Interviewer: The target is ferredoxin soy, possibly just one domain of it.
Target sequence: MGVQVDKERCVGAGMCALTAPDVFTQDDDGLSEVLPGREATSGTHPLVGEAVRACPVGAVVLSSD
Starting binder design: SREDRRRLEELFREFRRVDEENAREASGEDRRYIRIYFRRVERNLRRLLSVVSVSEVIRTLEKLIRQLSPEGGIAERQVEMMKRQ

Folding the sequences together gives this model.
Amino acid sequence: MGVQVDKERCVGAGMCALTAPDVFTQDDDGLSEVLPGREATSGTHPLVGEAVRACPVGAVVLSSD
Amino acid sequence: SREDRRRLEELFREFRRVDEENAREASGEDRRYIRIYFRRVERNLRRLLSVVSVSEVIRTLEKLIRQLSPEGGIAERQVEMMKRQ
Repeated sequence: MGVQVDKERCVGAGMCALTAPDVFTQDDDGLSEVLPGREATSGTHPLVGEAVRACPVGAVVLSSD
Repeated sequence: SREDRRRLEELFREFRRVDEENAREASGEDRRYIRIYFRRVERNLRRLLSVVSVSEVIRTLEKLIRQLSPEGGIAERQVEMMKRQ
């Protein structure tokens, strides 16, 4: 199960990086990114589930497969 | 709608008040980062109006106003992260 961030929806509040710093970082504009190499394997991480719920716009996307 | 537009402007005023509340509780250097953080988030919220419905932006802004209250310390922690970059 994978995770990615829809940067078009992201408002840069930083909730994902605060919630799951092992999975998320922020770019120069403050928009959330998944750390390189974590996209495919982090969707079941318990803190990622919290990050999905904490995101005010639903920019964190979980994908099956 | 006119009602949605009025609510949105009210919420942006409230968001700016939350910015000011966080700035009052911050040290002088941190105030600059508080302003940058809130200005950046507001810019992105206004961009979001071209991506999602006004109703979604209203709900998002309502949630952010609650989450970014100075009591929660989230803006302060975000400023700490900004300073390390």
Nothing here has been tested in an assay; the structures, and every effect on binding, are a model's predictions. The first candidate carries N44L + L45F, neighbors on the binder's helix 2. How does it do?

Designer: It comes out behind in the prediction, so the starting design remains the current lead. The model settles on no clear placement against the target, before or after, so there are no contacts to explain the drop. Chemically, N44L trades a polar amide for a greasy side chain, while L45F swaps one nonpolar group for a larger, aromatic one. Losing the amide may be what hurts, but the two mutations come together and can't be separated.

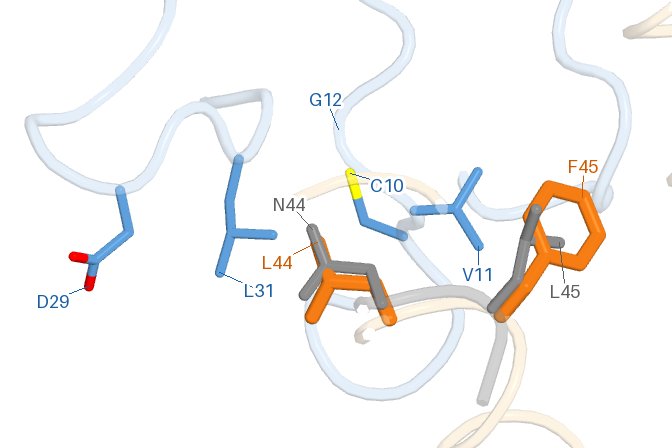
Close-up of N44L + L45F, with the old side chains in gray, the new ones in orange and the target's Cys10, Val11, Gly12, Asp29 and Leu31 in blue. Dashes in these pictures mark polar contacts in a single prediction; only those that persist from model to model count as bonds in the text.

Interviewer: The next candidate has a single mutation, V52Y, in a loop of the binder. What does the model say?

Designer: V52Y is predicted to be harmful, and the current lead stays as it is. The change puts a bulky aromatic ring with a hydroxyl where a compact nonpolar side chain was. The binder's position on the target is still unsettled in both versions, so whether residue 52 meets the target at all is unclear, and the cause stays open.

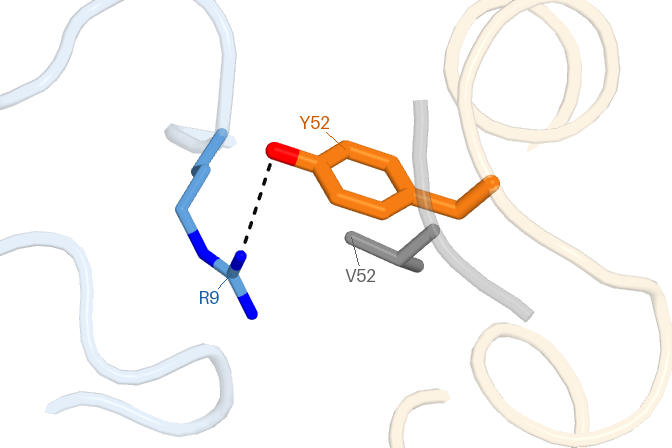
Close-up of V52Y, with the target's Arg9 drawn.

Interviewer: Then comes Y37F + L68V, the first on helix 2 and the second on helix 3. Ahead or behind?

Designer: Behind, so neither mutation is kept. Y37F removes only the tyrosine's hydroxyl, leaving the ring; L68V trims a nonpolar side chain slightly. The lost hydroxyl is a plausible culprit, since it takes away a chance to hydrogen-bond. That is only an inference: no dependable contacts are available for either residue, and the pair is not split.

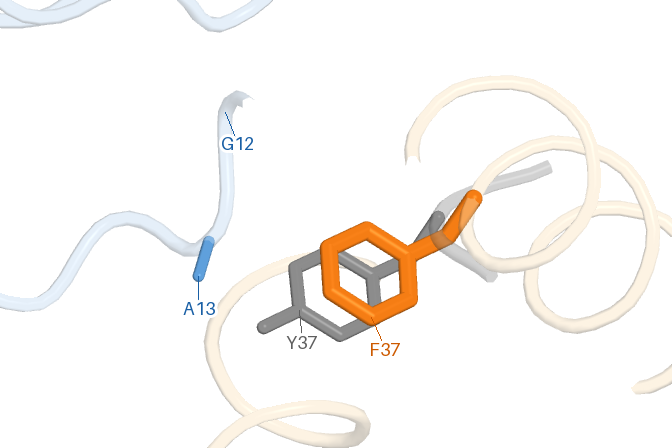
Close-up of Y37F, with the target's Gly12 and Ala13 drawn.

Interviewer: What about I74V, at a position on helix 4?

Designer: It is predicted to be tolerated, with no real change, and the current lead is kept. Valine is isoleucine with one carbon fewer, still branched and nonpolar, which probably explains the small effect. In the candidate's model, Val74 rests against the target's Met15. The lead offers no reliable contact for Ile74 to compare with, so this can't be called a gain.

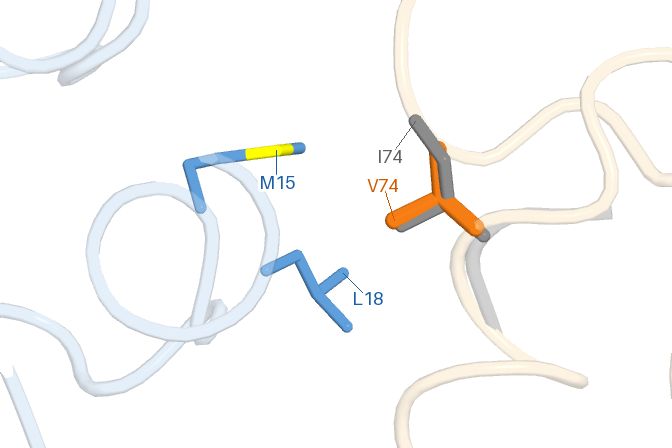
Close-up of I74V, with the target's Met15 and Leu18 drawn.

Interviewer: R40G is next, on helix 2. That removes a whole charged side chain. What follows?

Designer: Very little: the mutation is predicted to be harmless, about level with the current lead, which stays in place. Arginine's long, positively charged side chain disappears and glycine puts nothing in its stead. Perhaps Arg40 adds little to this version of the design. With no trustworthy placement on the target in either model, the contacts can't confirm that.

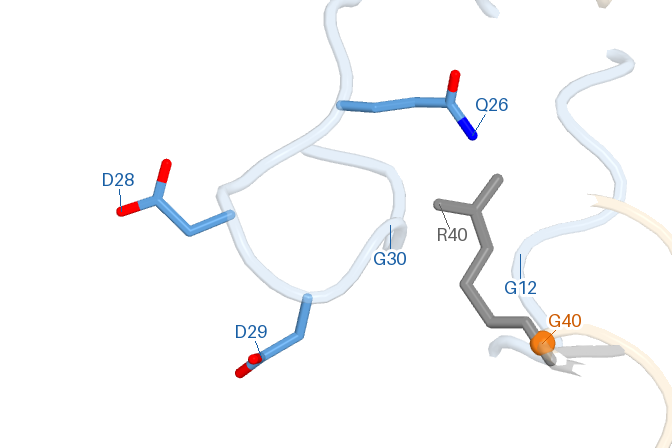
Close-up of R40G, with the target's Gly12, Gln26, Asp28, Asp29 and Gly30 drawn.

Interviewer: And V41I + Q67L, on helices 2 and 3?

Designer: This candidate falls behind in the prediction and is set aside. V41I adds a single carbon to a nonpolar residue. Q67L is the bigger chemical shift, replacing an amide that can hydrogen-bond with a side chain that can't. That loss may matter more, but the mutations arrive together and neither model shows contacts firm enough to decide.

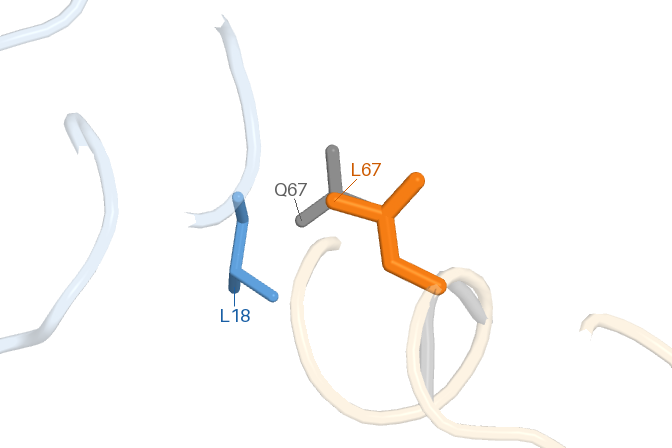
Close-up of Q67L, with the old binder laid onto the new pose and the target's Leu18 drawn.

Interviewer: Now two changes of charge: N44D + E56K, on helices 2 and 3. What is the verdict?

Designer: Together they are predicted to be damaging, and the current lead is unchanged. N44D keeps roughly the same size but brings in a negative charge; E56K turns a negative charge into a positive one. Altered charge is the likeliest theme, though the model doesn't show which target residues would feel it, or which mutation costs more.

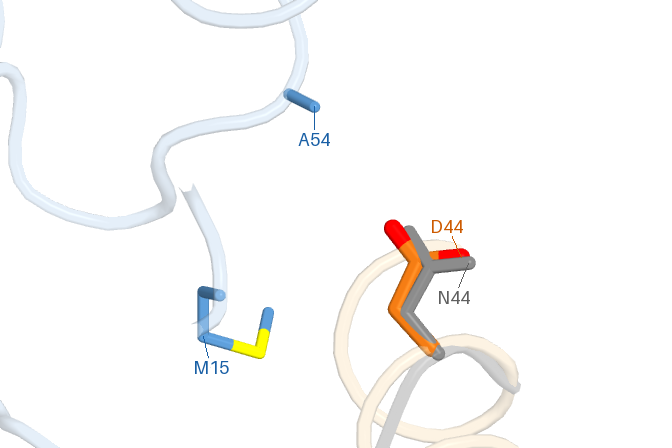
Close-up of N44D, with the old binder laid onto the new pose and the target's Met15 and Ala54 drawn.

Interviewer: The same helix 2 position appears in N44Q + Q67E, alongside one on helix 3. How does that pair fare?

Designer: It is predicted to be tolerated, roughly equal to the current lead, which is retained. N44Q lengthens the side chain but keeps the neutral amide that N44L and N44D remove, and that may be why it does no visible harm. Q67E has a similar size and adds a negative charge. The binder's placement remains uncertain, so contacts offer no support either way.

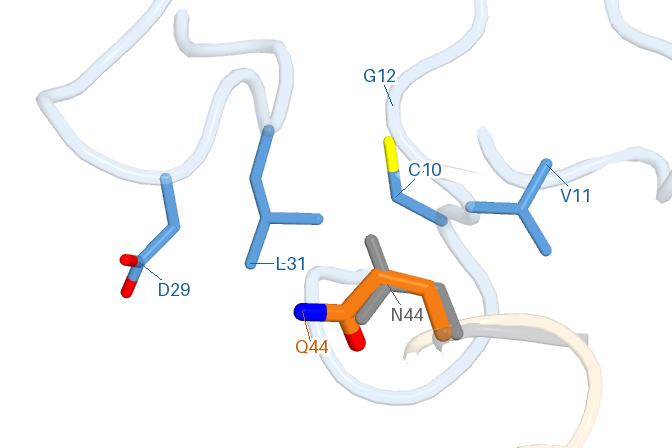
Close-up of N44Q, with the target's Cys10, Val11, Gly12, Asp29 and Leu31 drawn.

Interviewer: T60G stands alone, on helix 3. Glycine usually loosens a helix, so what does the model make of it?

Designer: It comes out far ahead in the prediction and becomes the current lead. The model now places the binder firmly on the target, which it doesn't do for the starting design. Gly60 itself only grazes the target's Pro56 and Val57. One inference is that removing threonine's side chain gives the two surfaces more room there. Since T60G is the only change, the gain belongs to it, even though the direct contact is slight.

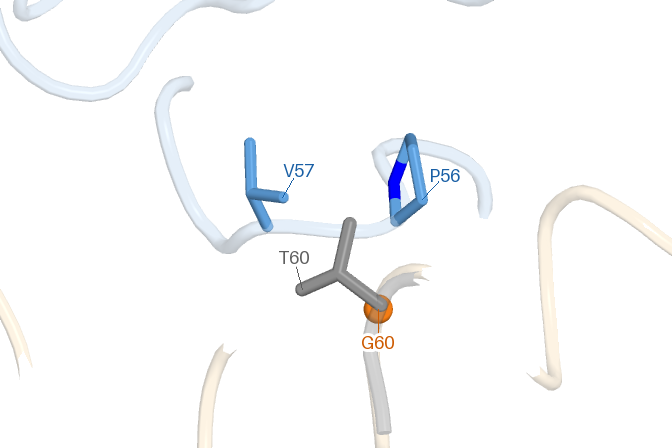
Close-up of T60G, with the target's Pro56 and Val57 drawn.

Interviewer: On that background comes Y37R + M81Y, on helices 2 and 4. What happens?

Designer: The pair is predicted to be very damaging, and the current lead stands. In the lead, Tyr37 lies against the target's Ala13 and its side chain hydrogen-bonds to that residue's backbone. Arg37 keeps the hydrogen bond and adds one to Gln26, but gives up the packing. Met81 lightly meets Ala17, Leu18 and Gln26, whereas Tyr81 sits more firmly on Ala17 alone. Nearby, the binder's Gln78 lets go of Gln26 and bonds to the backbone of Ala13. Losing the aromatic ring at 37 may be costly, but the pair leaves the blame shared.

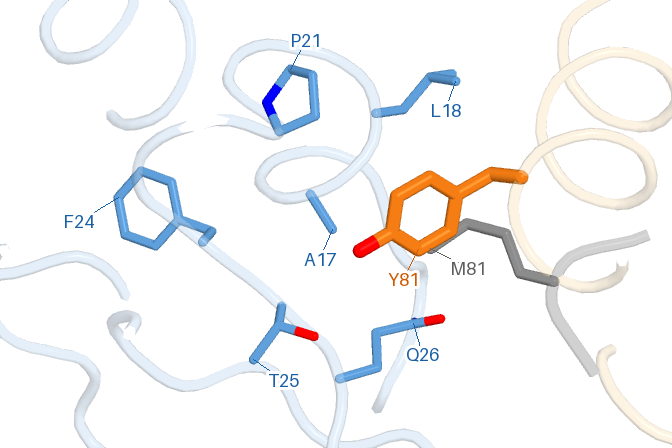
Close-up of M81Y, with the target's Ala17, Leu18, Pro21, Phe24, Thr25 and Gln26 drawn.

Interviewer: N44I + Q67I puts isoleucine on helix 2 and on helix 3. Ahead or behind?

Designer: Far behind; the current lead is kept. In the lead, Asn44 packs against Val11 and its side chain hydrogen-bonds to Val11's backbone. Gln67 rests on Met15 and bonds to the backbone of Ala54. With both isoleucines in place, the model loses its clear placement of the binder. Isoleucine's side chain can't form hydrogen bonds, which probably contributes, though the result doesn't say which position matters more.

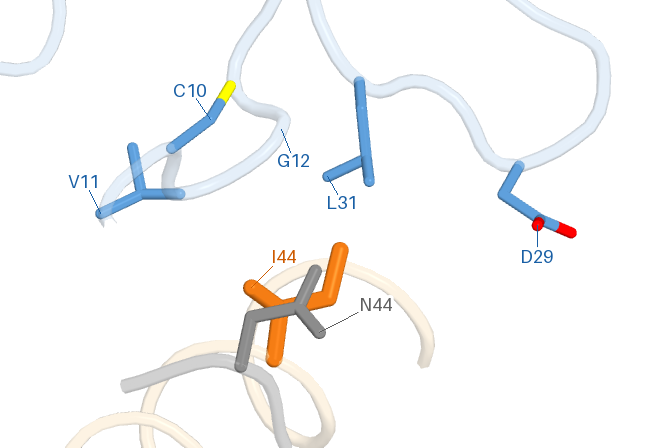
Close-up of N44I, with the target's Cys10, Val11, Gly12, Asp29 and Leu31 drawn.

Interviewer: L45F returns, this time with Q78L on helix 4. Does the pair help?

Designer: Yes, it is predicted to be advantageous, a plain improvement, and both mutations are carried into the new current lead. Leu45 sits on Val11; Phe45 covers Val11 and reaches Val57 as well. Q78L gives up a hydrogen bond to Gln26 for a light touch on Leu18. Elsewhere, Leu48 now meets Val11, Lys63 bonds to the backbone of Cys55 and Leu64 meets Ala13, while Ile74 leaves Met15. The larger ring's wider nonpolar contact may be part of the gain, but Q78L can't be ruled out as a contributor.

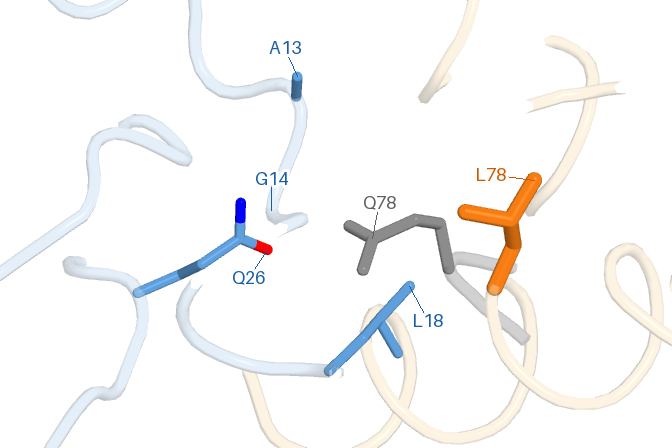
Close-up of Q78L, with the target's Ala13, Gly14, Leu18 and Gln26 drawn.

Interviewer: The next pair is V41T + N44H, both on helix 2. What does the prediction show?

Designer: A large loss, so the current lead holds. Val41 brushes Val11, Gly12 and Ala13; Thr41 no longer reaches Ala13. His44 still packs on Val11 and adds Leu31, but its side chain bonds to the backbone of Asp29 instead of Val11. Arg40 also bonds to Asp29's backbone, and Arg43 forms a salt bridge with Asp29. New contacts, then, don't guarantee a better prediction. Losing the bond to Val11 may outweigh them, although V41T could share the blame.

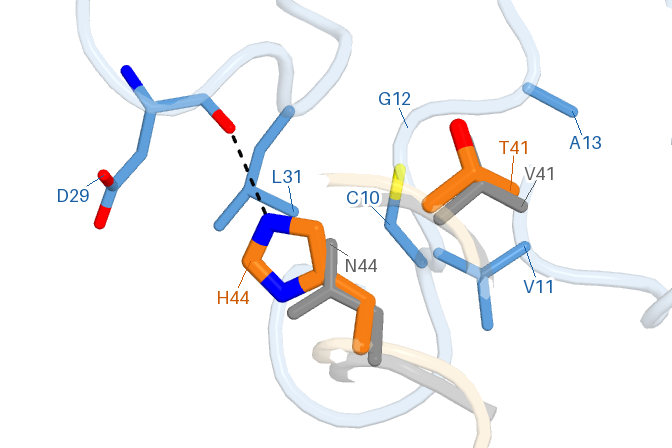
Close-up of V41T + N44H, with the target's Cys10, Val11, Gly12, Ala13, Asp29 and Leu31 drawn.

Interviewer: N44H + L49A keeps to helix 2. How does it rank?

Designer: It is predicted to be very harmful and is not adopted. His44 makes the same exchange, dropping the bond to Val11's backbone for one to Asp29's and adding contact with Leu31. Arg40 again bonds to Asp29, while Arg77 loses its bond to the backbone of Leu18. Residue 49 has no lasting contact with the target as leucine or alanine, so any effect of L49A would be indirect. The lost Val11 bond is a reasonable suspect, not an isolated cause.

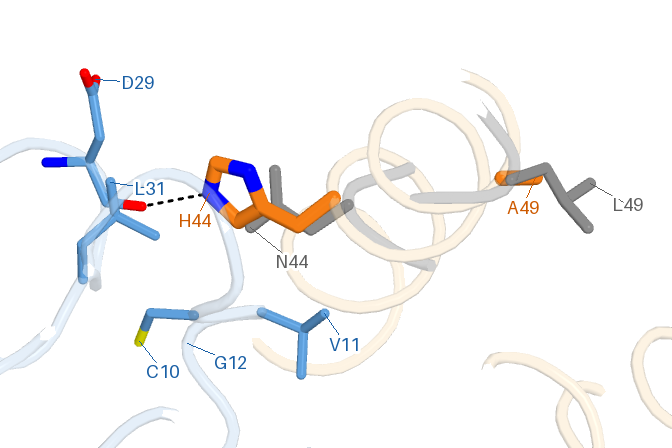
Close-up of N44H + L49A, with the target's Cys10, Val11, Gly12, Asp29 and Leu31 drawn.

Interviewer: And V41T + G72S, where the second residue lies in a loop?

Designer: The candidate comes out behind, by a plain margin, and the current lead remains. Thr41 still grazes Val11 and Gly12 but misses Ala13. Position 72 has no steady contact with the target in either form. Threonine's polar hydroxyl may suit this spot less well than valine's purely nonpolar side chain, but G72S is present too.

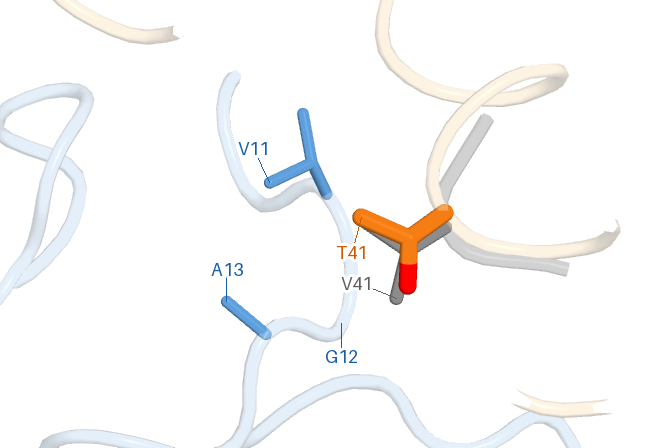
Close-up of V41T, with the target's Val11, Gly12 and Ala13 drawn.

Interviewer: Two helix 3 residues change in E56V + L68I. What is the effect?

Designer: They are predicted to be strongly damaging, so neither is kept. Glu56 forms a salt bridge with the target's Arg9. Valine has no charge to pair with that arginine and merely brushes it, which is the likeliest reason for the loss. Residue 68 touches Met15 lightly both before and after. The binder's Leu48 also comes away from Val11, and the pair isn't separated.

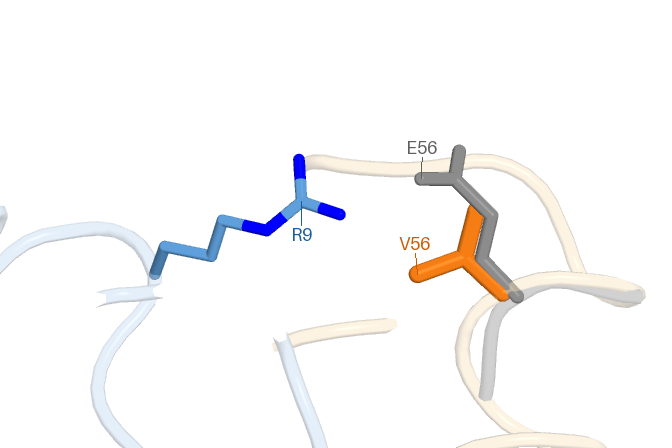
Close-up of E56V, with the target's Arg9 drawn.

Interviewer: G28P + A75M is on helices 2 and 4. Does it move the design forward?

Designer: It does: the pair comes out ahead by a plain margin, and both mutations join the current lead. Neither position steadily touches the target, before or after. Around them, Ile74 settles on Met15, and Leu78 on Gly14 and Leu18. In exchange, Leu64 leaves Met15, Arg77 loses its bond to Leu18's backbone and Gln85 leaves Gln26. The mutated residues' own contacts don't explain the gain, and its source within the pair is unknown.

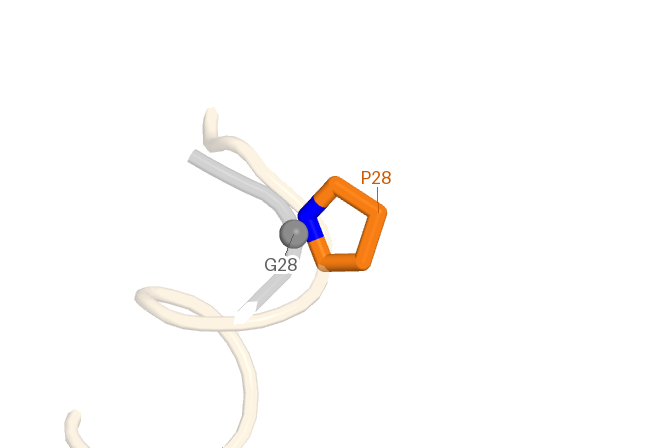
Close-up of G28P, with no target residue near enough to be drawn.

Interviewer: Then K63L + L64G, side by side on helix 3. Better or worse?

Designer: Much worse in the prediction, and the current lead is retained. Lys63's side chain bonds to the backbones of Arg53 and Cys55 and lies against Pro56; Leu63 keeps only the Pro56 contact. Leu64 packs on Ala13 and Pro56, while Gly64 just skims Pro56. The candidate gives up polar bonds at one position and nonpolar surface at the other, so both losses probably count, in unknown shares.

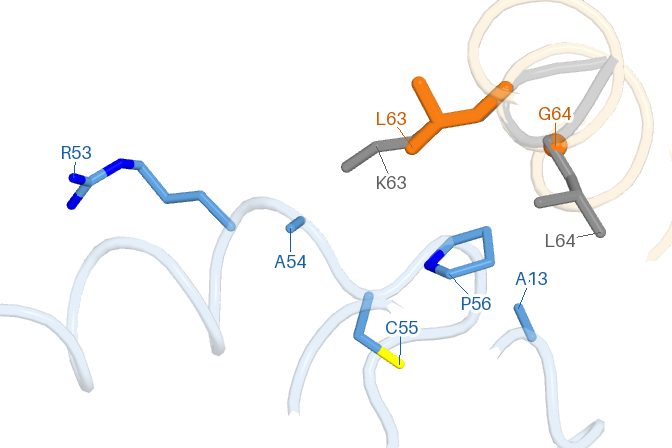
Close-up of K63L + L64G, with the target's Ala13, Arg53, Ala54, Cys55 and Pro56 drawn.

Interviewer: Which design is the best overall?

Designer: The current lead, which combines T60G, L45F + Q78L and G28P + A75M. It is predicted to be far better than the starting design, and the model places it confidently on the target.
Final design: SREDRRRLEELFREFRRVDEENAREASPEDRRYIRIYFRRVERNFRRLLSVVSVSEVIRGLEKLIRQLSPEGGIMERLVEMMKRQ

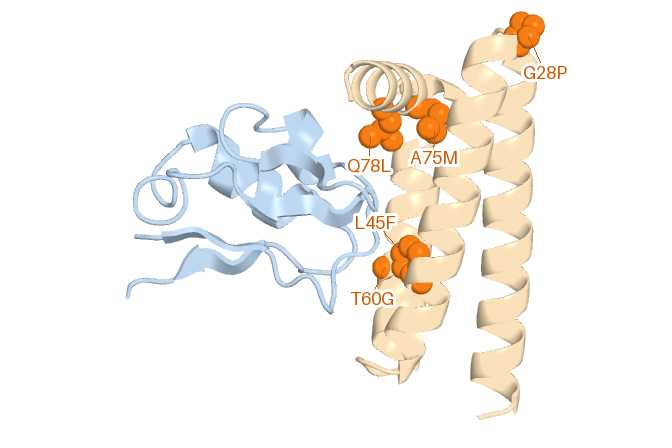
The whole final complex, with the target in pale blue, the binder in pale orange and the side chains that differ from the start as orange spheres.

Interviewer: So what does this target want from a binder?

Designer: The predictions favor three binder helices that mix nonpolar packing with well-placed polar groups.

On helix 2, they favor tyrosine at 37, whose ring covers Ala13 and whose side chain bonds to its backbone. Phenylalanine and arginine there both appear in losing pairs. Asparagine at 44 bonds to Val11's backbone; leucine, aspartate, isoleucine and histidine all sit in candidates that fall behind, and only glutamine is in one that holds level. Phe45 and Leu48 supply nonpolar surface near Val57, and Arg47 bonds to the backbones of Glu8 and Cys10, though positions 47 and 48 are never mutated.

On helix 3, a negative charge at 56 suits Arg9; lysine and valine both appear in losing pairs. Lys63 serves the backbones of Arg53 and Cys55, Leu64 covers Ala13 and Pro56, and Gln67 joins Met15 to the backbone of Ala54. Glycine at 60 has the clearest support, because it is tried alone.

On helix 4, nonpolar side chains at 74, 78 and 81 cover Met15, Gly14, Ala17 and Leu18. Valine at 74 looks acceptable too, although it is tried only before the binder's placement is settled.

What to avoid, as far as the predictions go, is replacing the polar groups at 44, 56 and 63 with greasy ones, stripping the side chain from 64, or trading the Val11 bond for new contacts around Asp29. Most of these warnings come from paired mutations, so they are leads to test one at a time, not settled rules.